Reading an Antibody Interface on a Bacterial ABM Domain-Containing Protein

A lysine near the end of a helix draws the eye first on this target. Its long side chain carries a positive charge, an isoleucine comes just before it in the chain, and two prolines follow a little further on. A binder here has to satisfy charge and grease within a few ångströms. The target is an ABM domain-containing protein from Bacteria, and the sequence shown may be one domain of it. The binder is an antibody Fv, a heavy and a light variable domain. Every structure and outcome below is a computed prediction; nothing has been measured, and whether any of these designs really binds is unknown.

Target sequence: MKTVVVRYQVKPEAASQNEELIRQVFVQLERERPAGLHYQVFRLQDGLGFLHVASSRGDGPQANPLTTLDAFRNFVANIKERCTEPPQTTLVQLIGKYDGLG

Starting binder, heavy then light: VH: EVQLVESGGGLVQPGGSLRLSCAASGLPNYFVIESWVRQAPGKGLEWVSVFWFASPTKNADSVKGRFTISRDNSKNTLYLQMNSLRAEDTAVYYCARDDLFDFRDVWGQGTTVTVSS VL: DIQMTQSPSSLSASVGDRVTITCRASQSKYTDRNWYQQKPGKAPKLLIYAASNRYSGVPSRFSGSGSGTDFTLTISSLQPEDFAIYYCQEIDFRNLKITFGPGTKVDIK

Predicted structure:
Amino acid sequence: MKTVVVRYQVKPEAASQNEELIRQVFVQLERERPAGLHYQVFRLQDGLGFLHVASSRGDGPQANPLTTLDAFRNFVANIKERCTEPPQTTLVQLIGKYDGLG
Amino acid sequence: EVQLVESGGGLVQPGGSLRLSCAASGLPNYFVIESWVRQAPGKGLEWVSVFWFASPTKNADSVKGRFTISRDNSKNTLYLQMNSLRAEDTAVYYCARDDLFDFRDVWGQGTTVTVSS
Amino acid sequence: DIQMTQSPSSLSASVGDRVTITCRASQSKYTDRNWYQQKPGKAPKLLIYAASNRYSGVPSRFSGSGSGTDFTLTISSLQPEDFAIYYCQEIDFRNLKITFGPGTKVDIK
Repeated sequence: MKTVVVRYQVKPEAASQNEELIRQVFVQLERERPAGLHYQVFRLQDGLGFLHVASSRGDGPQANPLTTLDAFRNFVANIKERCTEPPQTTLVQLIGKYDGLG
Repeated sequence: EVQLVESGGGLVQPGGSLRLSCAASGLPNYFVIESWVRQAPGKGLEWVSVFWFASPTKNADSVKGRFTISRDNSKNTLYLQMNSLRAEDTAVYYCARDDLFDFRDVWGQGTTVTVSS
Repeated sequence: DIQMTQSPSSLSASVGDRVTITCRASQSKYTDRNWYQQKPGKAPKLLIYAASNRYSGVPSRFSGSGSGTDFTLTISSLQPEDFAIYYCQEIDFRNLKITFGPGTKVDIK
């Protein structure tokens, strides 16, 4: 299992669009329910920052299920134009998980 | 640092086949677009084929049905299988990698394919 | 099919000149618009991405601008190492296509 954390900031005029594009990704995920993916996206309190946390089962450089979604392609389209600078991408290892909210 | 090295070019007769390879160094990354771009002698850049996040591939109309892009993840290597080669396929073939989440753009130095009787 | 256009096809300029190259993309939505420099015998190098952002390591004399389908590359003070062919590029994420403009050759006068 690989987990990636991506953090970026968007231009103020792009923030609502960026969030809406991401919401459409989750609409598609809820409809199609692909296996082998955990995916969370947070909009930071400043309204401009975004944090993506994605985990997939691929052992090699396989595409995760997000790359097959039309909504994800729409989200990544023009992402370079929406960002103020290149995102920071970090490969991370899950150390612990607790789901007490249900 | 990622480097791309193409290989597999050469002289081939019309109707023949070649397989080009593009070996990537450095750490594997899943959020990339990988492509083949060719340049005929004295001509501009022409996109040939693209591999989108290990999803279904897309070929340019000029090579549709003849070329197939693929990837061997264990070797971090991109391939272009070229069948039914024609004189107009003569070009330098570059591989290129566009990293969508750190915005790096990397090109190989190219491999030459010559299709001639 | 809508082709990218790029003008001029060639130009001659002196060191220190301001140079402007223009490109028209087929569409403005779901696309990235890039500029590449290519010297003889070398692979293309990215100069500008997303129409206006300088790629890492690119000198500040290179700038990009544009809105909608039209975008430009400007070299504010041409240097000897800038004599090359310049290509615009469109990446269409909706149709999964990559298109290059026909190129602009910048020669020394």

Residues are numbered sequentially along each chain. The lysine is target Lys80. In the starting model, heavy Asp98 forms a salt bridge with it, while heavy Phe103 lies across it and its neighbours Ile79, Cys83, Pro86 and Pro87. Light Tyr49 and Ala50 reach it from the other side. Each candidate below is compared with the incumbent, the best design so far.

Q: Heavy Phe101, in CDR-H3, rests on target Phe72, Val76 and Ile79, and its backbone hydrogen-bonds to Thr89. If heavy p.Phe101Asp goes into the binder, is the complex more or less stable?

A: More stable, by prediction, so Asp101 is carried forward in the new incumbent. The aspartate gives up the greasy contacts, but its side chain hydrogen-bonds to Thr89, including that residue's backbone. Next door, heavy Asp102 gains hydrogen bonds to Pro87 and Gln88, while heavy Tyr30 lets go of Gly60 and Pro61. A likely reason is that a short, polar acid suits the polar groups of Thr89 better than a bulky ring does.

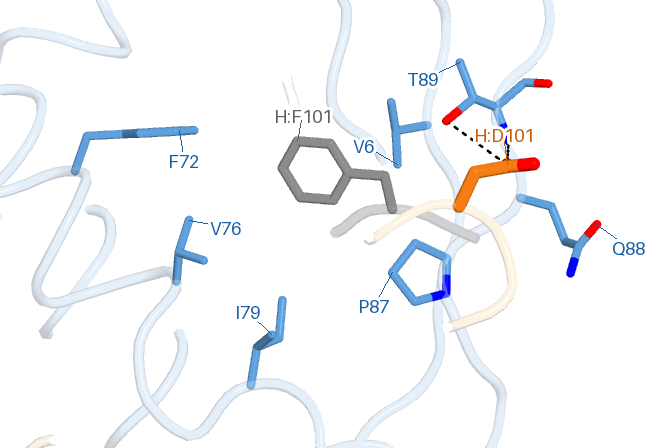
Close-up of heavy p.Phe101Asp, with the old side chain in gray, the new one in orange and target residues including Phe72, Val76 and Thr89 in blue. Only one of the repeated predictions is pictured each time, with dashes for its possible hydrogen bonds; the description keeps to bonds found in a majority of the models.

Q: Heavy Ala54, in CDR-H2, comes only marginally near target Pro61. What is the expected binding outcome of heavy p.Ala54Ser relative to the incumbent?

A: Likely comparable, so the incumbent stays. The serine has only glancing contact with Ala63 and Thr67. The added hydroxyl finds no clear partner in the model, which fits a change that hardly registers.

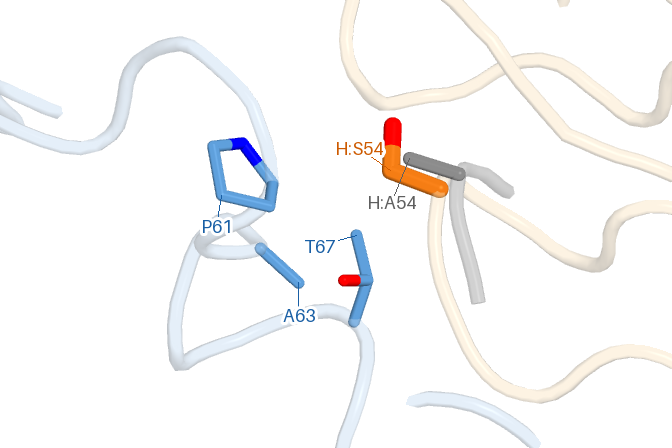
Close-up of heavy p.Ala54Ser near target residues Pro61, Ala63 and Thr67.

Q: Heavy Phe103, in CDR-H3, covers Ile79, Lys80, Cys83, Pro86 and Pro87. Light Tyr30, in CDR-L1, touches Asn74 and Ala77. Is the heavy p.Phe103Asn + light p.Tyr30Arg candidate worse at binding the target than the incumbent?

A: Yes, far worse, according to the prediction, and the incumbent stays. The model no longer settles on a dependable arrangement, so there are no new contacts to read. Asparagine is smaller and more polar than phenylalanine and probably covers the greasy patch poorly, but the light-chain substitution came along with it and the blame cannot be divided.

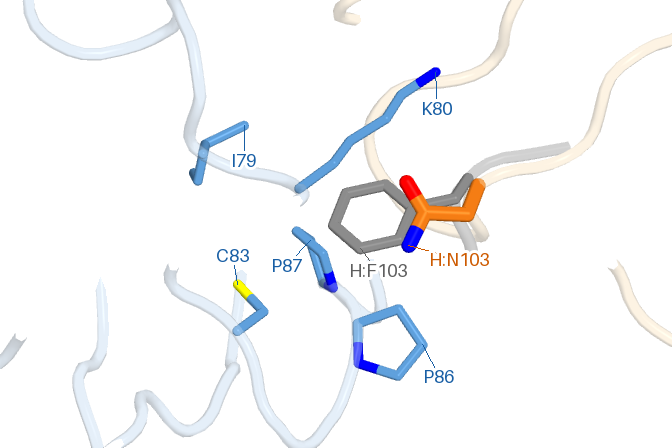
Close-up of heavy p.Phe103Asn, laid onto the earlier design's pose, with target residues Ile79, Lys80, Cys83, Pro86 and Pro87.

Q: Heavy Asp105, late in CDR-H3, has no steady contact with the target. Is heavy p.Asp105Tyr an upgrade?

A: No, it is predicted to be more of a sidegrade, and the incumbent stays. The tyrosine does reach Lys80, with a hydrogen bond and a packing contact. Since other residues already engage that lysine, one more contact there may add little.

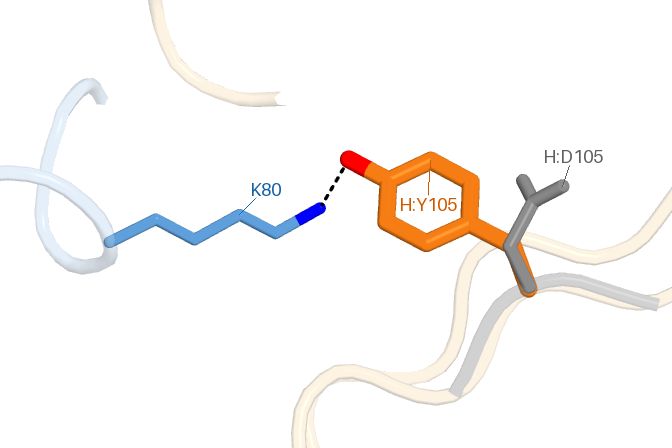
Close-up of heavy p.Asp105Tyr beside target Lys80.

Q: Heavy Phe103 again, over Ile79, Lys80, Cys83, Pro86 and Pro87, this time substituted alone. With heavy p.Phe103Asp, is the complex more or less stable?

A: Less stable, and by a large predicted margin, so the incumbent stays. Once more the model finds no trustworthy placement. Although an acid might be expected to welcome Lys80, this one is small and charged, and it probably cannot replace the ring's broad cover over isoleucine and the prolines.

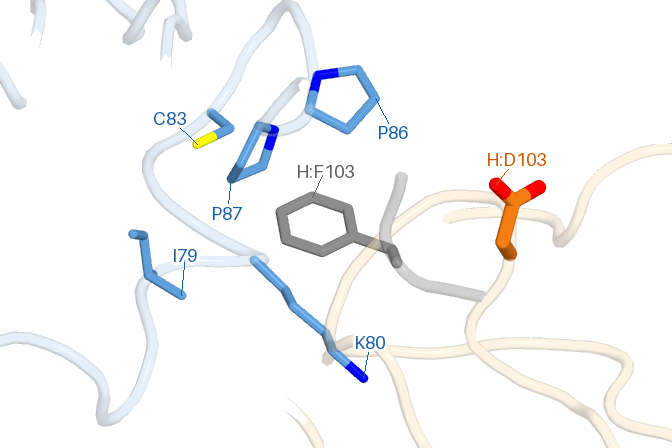
Close-up of heavy p.Phe103Asp, laid onto the earlier design's pose, with target residues Ile79, Lys80, Cys83, Pro86 and Pro87.

Q: Heavy Ser55, in CDR-H2, lies at the margin near Pro61 and Thr67, and heavy Phe103 holds its usual five-residue patch. What is the expected outcome of heavy p.Ser55Gly + heavy p.Phe103Leu relative to the incumbent?

A: Likely impaired, and the incumbent stays. Gly55 remains marginal. Leu103 keeps Lys80 and Pro86 but loses Ile79, Cys83 and Pro87, while heavy Leu100 moves from Val76 to Ile79 and Lys80. Leucine is greasy but smaller than phenylalanine and has no ring, which may explain the thinner cover, though the paired glycine leaves some doubt.

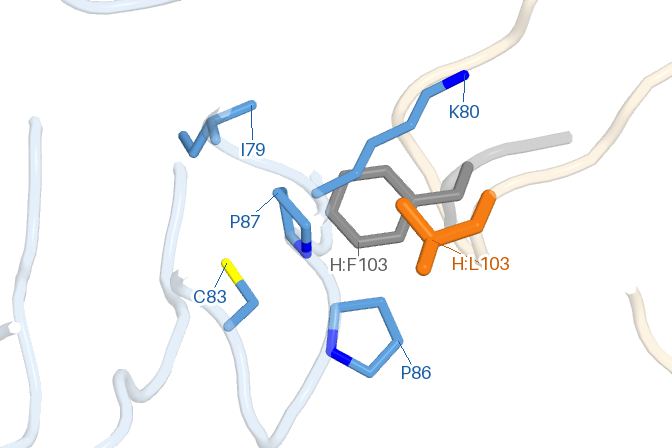
Close-up of heavy p.Phe103Leu with target residues Ile79, Lys80, Cys83, Pro86 and Pro87.

Q: Heavy Asp98, in CDR-H3, makes the salt bridge with Lys80. Is the heavy p.Asp98Glu candidate worse at binding the target than the incumbent?

A: Yes, it is predicted to be worse, and the incumbent stays. Glu98 keeps the salt bridge and even adds packing on Lys80. The losses are elsewhere: the side chain of heavy Asp101 drops its hydrogen bonds to Thr89, leaving one from its backbone, and heavy Asp102 loses its backbone pairing with Pro87. The same charge on a longer side chain probably pushes the rest of the loop out of place.

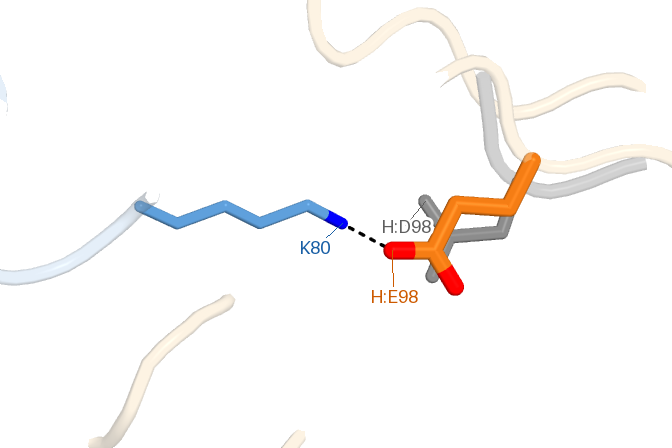
Close-up of heavy p.Asp98Glu at target Lys80.

Q: Light Asp32, in CDR-L1, sits at the fringe of Asn78 and Lys80. Is light p.Asp32Ile an upgrade?

A: No, a severe downgrade by prediction, and the incumbent stays. No reliable arrangement of the complex emerges. Isoleucine removes a negative charge from the neighbourhood of Lys80 and puts grease in its place, a plausible cause, although the old contacts were too slight to prove it.

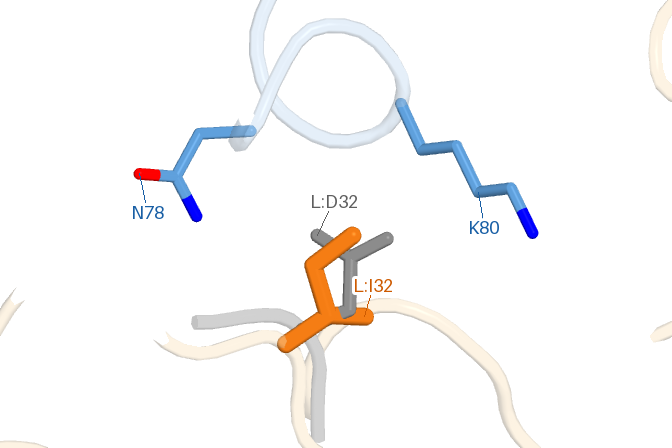
Close-up of light p.Asp32Ile, laid onto the earlier design's pose, with target residues Asn78 and Lys80.

Q: Heavy Asp102, in CDR-H3, pairs backbone to backbone with Pro87 and hydrogen-bonds to Gln88. Light Asn53, in CDR-L2, just grazes Lys80. With heavy p.Asp102Ile + light p.Asn53Trp, is the complex more or less stable?

A: Less stable, the model predicts, and the incumbent stays. Trp53 finds Lys11 and Thr84, but Ile102 keeps only faint contact with Pro86, Pro87 and Thr89. Heavy Asp101 also loses its side-chain hydrogen bonds to Thr89. New aromatic contact apparently does not repay the lost hydrogen bonding, and which substitution does the harm remains open.

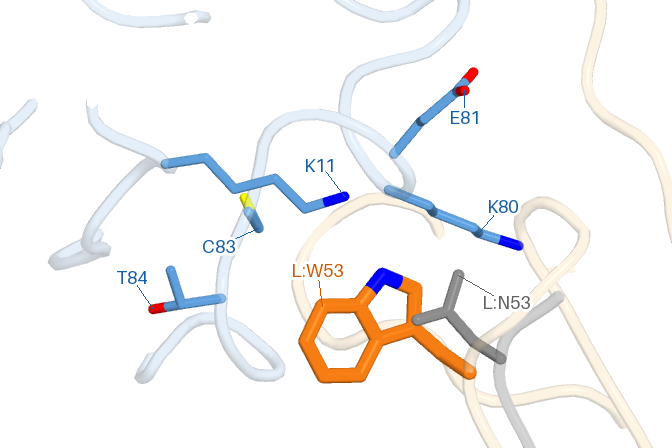
Close-up of light p.Asn53Trp with target residues including Lys11, Lys80 and Thr84.

Q: Heavy Pro56, in CDR-H2, comes close to Arg73 without really engaging it. What is the expected outcome of heavy p.Pro56Gln relative to the incumbent?

A: Likely comparable, and the incumbent stays. The glutamine gains a hydrogen bond to Arg73. A single uncharged polar contact of this kind may be worth little overall.

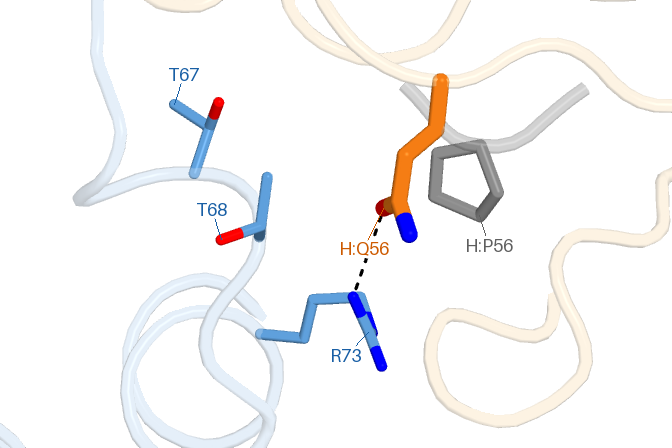
Close-up of heavy p.Pro56Gln with target residues Thr67, Thr68 and Arg73.

Q: Heavy Phe103 still covers Ile79, Lys80, Cys83, Pro86 and Pro87, and light Asn53 still grazes Lys80. Is the heavy p.Phe103Glu + light p.Asn53Tyr candidate worse at binding the target than the incumbent?

A: Yes, far worse by prediction, and the incumbent stays. The modelled complex again has no dependable arrangement. Glutamate is longer than aspartate but just as charged, and so probably just as unsuited to a greasy patch. The tyrosine's share is unknown.

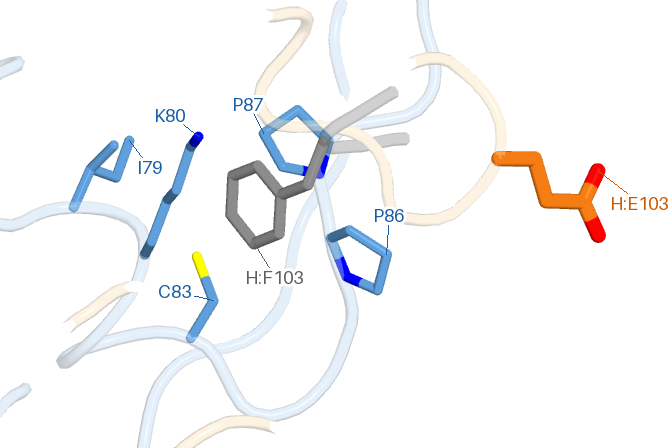
Close-up of heavy p.Phe103Glu, laid onto the earlier design's pose, with target residues Ile79, Lys80, Cys83, Pro86 and Pro87.

Q: Heavy Pro56 lies near Arg73, and heavy Leu100, in CDR-H3, rests on Val76. Is heavy p.Pro56Arg + heavy p.Leu100Arg an upgrade?

A: No, a downgrade is predicted, and the incumbent stays. Arg56 finds a salt bridge with Asp70 but sits near the like charge of Arg73. Arg100 hydrogen-bonds to the backbone of Ala77 but crowds Lys80, another like charge. The side-chain bonds from heavy Asp101 to Thr89 and the Asp102 pairing with Pro87 also vanish. Repulsion between positive charges is a likely contributor, though the two arginines cannot be judged separately.

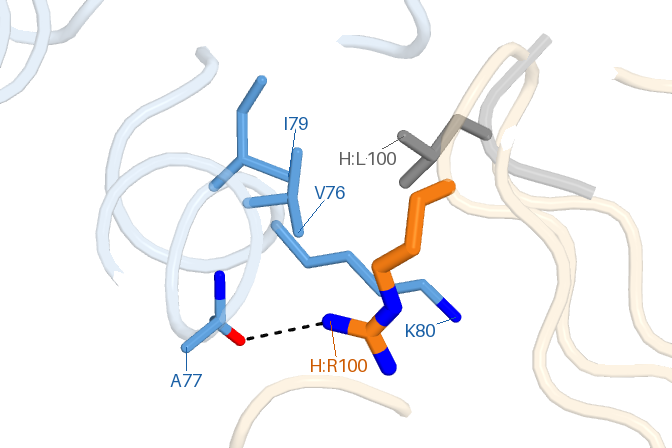
Close-up of heavy p.Leu100Arg with target residues Val76, Ala77, Ile79 and Lys80.

Q: Heavy Phe53, in CDR-H2, packs against Thr67 and Val76, with a backbone hydrogen bond to Thr67. Heavy Asp102 pairs with Pro87 and hydrogen-bonds to Gln88. With heavy p.Phe53Leu + heavy p.Asp102Leu, is the complex more or less stable?

A: More stable, by prediction, so both leucines join Asp101 in the new incumbent. The binder shifts on the target. Leu53 now lies against Arg73, joined there by heavy Trp52 and Ser55, and heavy Asn73 reaches Gln62. Leu102 keeps the backbone pairing with Pro87 and packs against Gln88. Light Tyr30 loses Asn74 and Ala77. The gain may come from the new heavy-chain contacts around Arg73, but neither leucine can claim it alone.

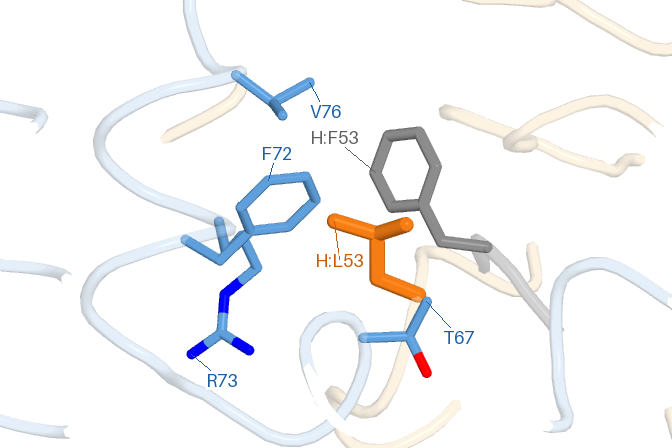
Close-up of heavy p.Phe53Leu with target residues Thr67, Phe72, Arg73 and Val76.

Q: Heavy Asp101 now hydrogen-bonds through its side chain to the backbone of Thr89 and packs against that residue. What is the expected outcome of heavy p.Asp101Phe, which restores the starting residue, relative to the incumbent?

A: Likely impaired, and by a large margin, so the incumbent stays. Phe101 gathers Phe72, Phe75, Val76 and Ile79, but the bond to Thr89 is gone, the binder shifts, and heavy Leu102 loses its pairing with Pro87. Extra grease seems not to make up for the lost polar contacts.

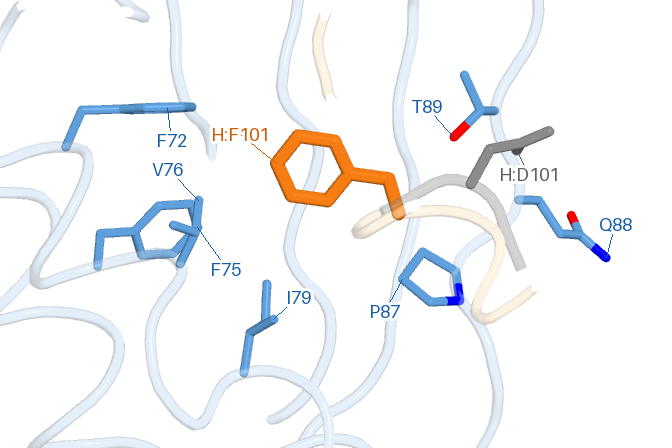
Close-up of heavy p.Asp101Phe with target residues including Phe72, Phe75, Val76, Ile79 and Thr89.

Q: Light Arg94, in CDR-L3, has no steady contact with the target. Is the light p.Arg94Ser candidate worse at binding the target than the incumbent?

A: Yes, it is predicted to be worse, and the incumbent stays. Ser94 touches nothing steadily either. Light Tyr30 regains Ala77, while heavy Ser55 loses Arg73, heavy Asn73 loses Gln62 and heavy Asp101 no longer packs on Thr89. The contacts show what changes but not why this position causes it.

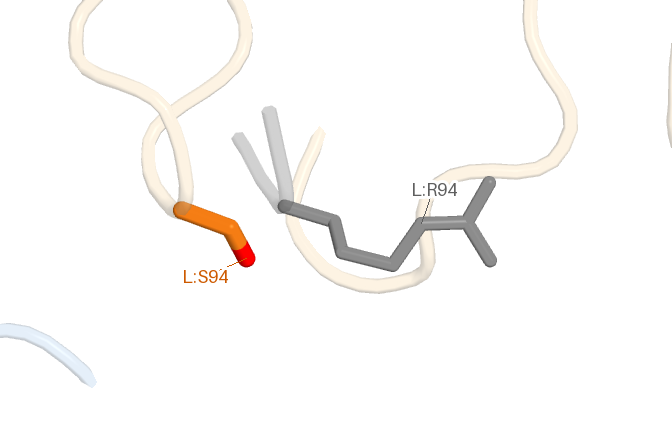
Close-up of light p.Arg94Ser, with no target residue close enough to be drawn.

Q: Heavy Leu100 rests on Val76. Is heavy p.Leu100Ile, a swap between two greasy residues of equal size, an upgrade?

A: No, a steep downgrade by prediction, and the incumbent stays. Ile100 still touches Val76, yet the binder shifts: the heavy Asp101 side chain loses the backbone of Thr89, and the contacts with Arg73 from Ser55 and with Gln62 from Asn73 go too. The two side chains branch differently, so shape may matter here, but the direct contact alone does not explain so large a drop.

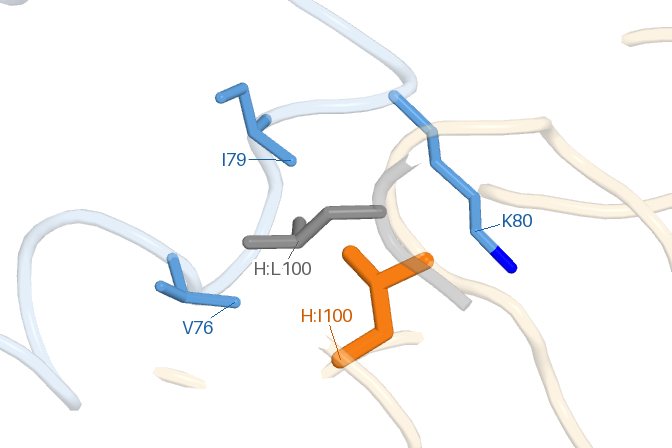
Close-up of heavy p.Leu100Ile with target residues Val76, Ile79 and Lys80.

Q: Light Tyr49, a framework residue, lies against Lys80. With light p.Tyr49Pro, is the complex more or less stable?

A: Far less stable, the model predicts, and the incumbent stays. Pro49 scarcely meets Lys80, and the binder shifts. Light Asp32 gains a hydrogen bond to the backbone of Asn78, but heavy Asp101 loses its side-chain bond to Thr89. Proline is small and has no aromatic ring, so it probably cannot replace tyrosine's cover over the lysine.

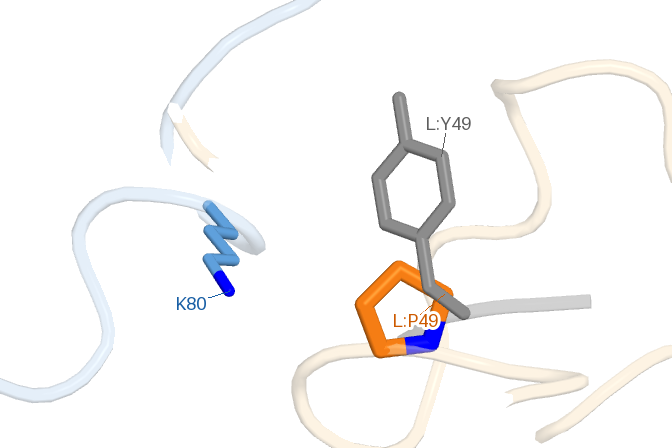
Close-up of light p.Tyr49Pro at target Lys80.

The overall best is therefore the incumbent carrying heavy p.Phe53Leu + p.Phe101Asp + p.Asp102Leu, predicted to be far better than the starting design.

Final binder, heavy then light: VH: EVQLVESGGGLVQPGGSLRLSCAASGLPNYFVIESWVRQAPGKGLEWVSVFWLASPTKNADSVKGRFTISRDNSKNTLYLQMNSLRAEDTAVYYCARDDLDLFRDVWGQGTTVTVSS VL: DIQMTQSPSSLSASVGDRVTITCRASQSKYTDRNWYQQKPGKAPKLLIYAASNRYSGVPSRFSGSGSGTDFTLTISSLQPEDFAIYYCQEIDFRNLKITFGPGTKVDIK

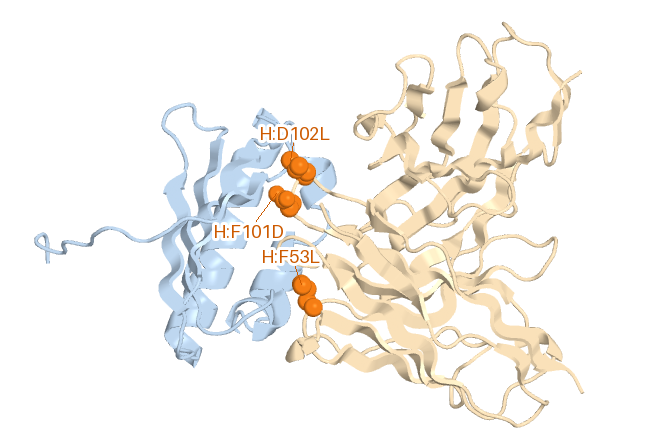
The whole final complex, with the target in pale blue, the binder in pale orange and the side chains that differ from the start as orange spheres.

What does this target want from a binder? Around Lys80, the predictions favor a short acid at heavy 98, where glutamate keeps the salt bridge but still loses ground, and a tyrosine at light 49. Heavy 103 wants a large aromatic side chain over Ile79, Cys83 and the prolines. Aspartate fails there on its own; asparagine, glutamate and leucine also fall short, though each came with a second substitution.

At Thr89 the need is polar. Aspartate at heavy 101 beats phenylalanine in both directions, each time as the only change, which makes this the best-supported lesson here. Beside it, leucine at heavy 102 does well together with leucine at heavy 53, but their shares are unknown, and isoleucine at 102 did poorly alongside another substitution. Heavy 100 favors leucine against Val76, with isoleucine clearly disfavored and arginine doubtful.

On the light chain, the predictions favor keeping Asp32 and Arg94, though the contacts explain neither fully. Heavy 54, 56 and 105 look more forgiving: serine, glutamine and tyrosine, respectively, changed little.

What the predictions advise against is a small or charged residue at heavy 103, grease in place of the acid at heavy 101 and, more tentatively, added positive charge near Lys80 or Arg73. They also suggest checking the whole interface after each substitution, because a new contact often came at the cost of an older one elsewhere.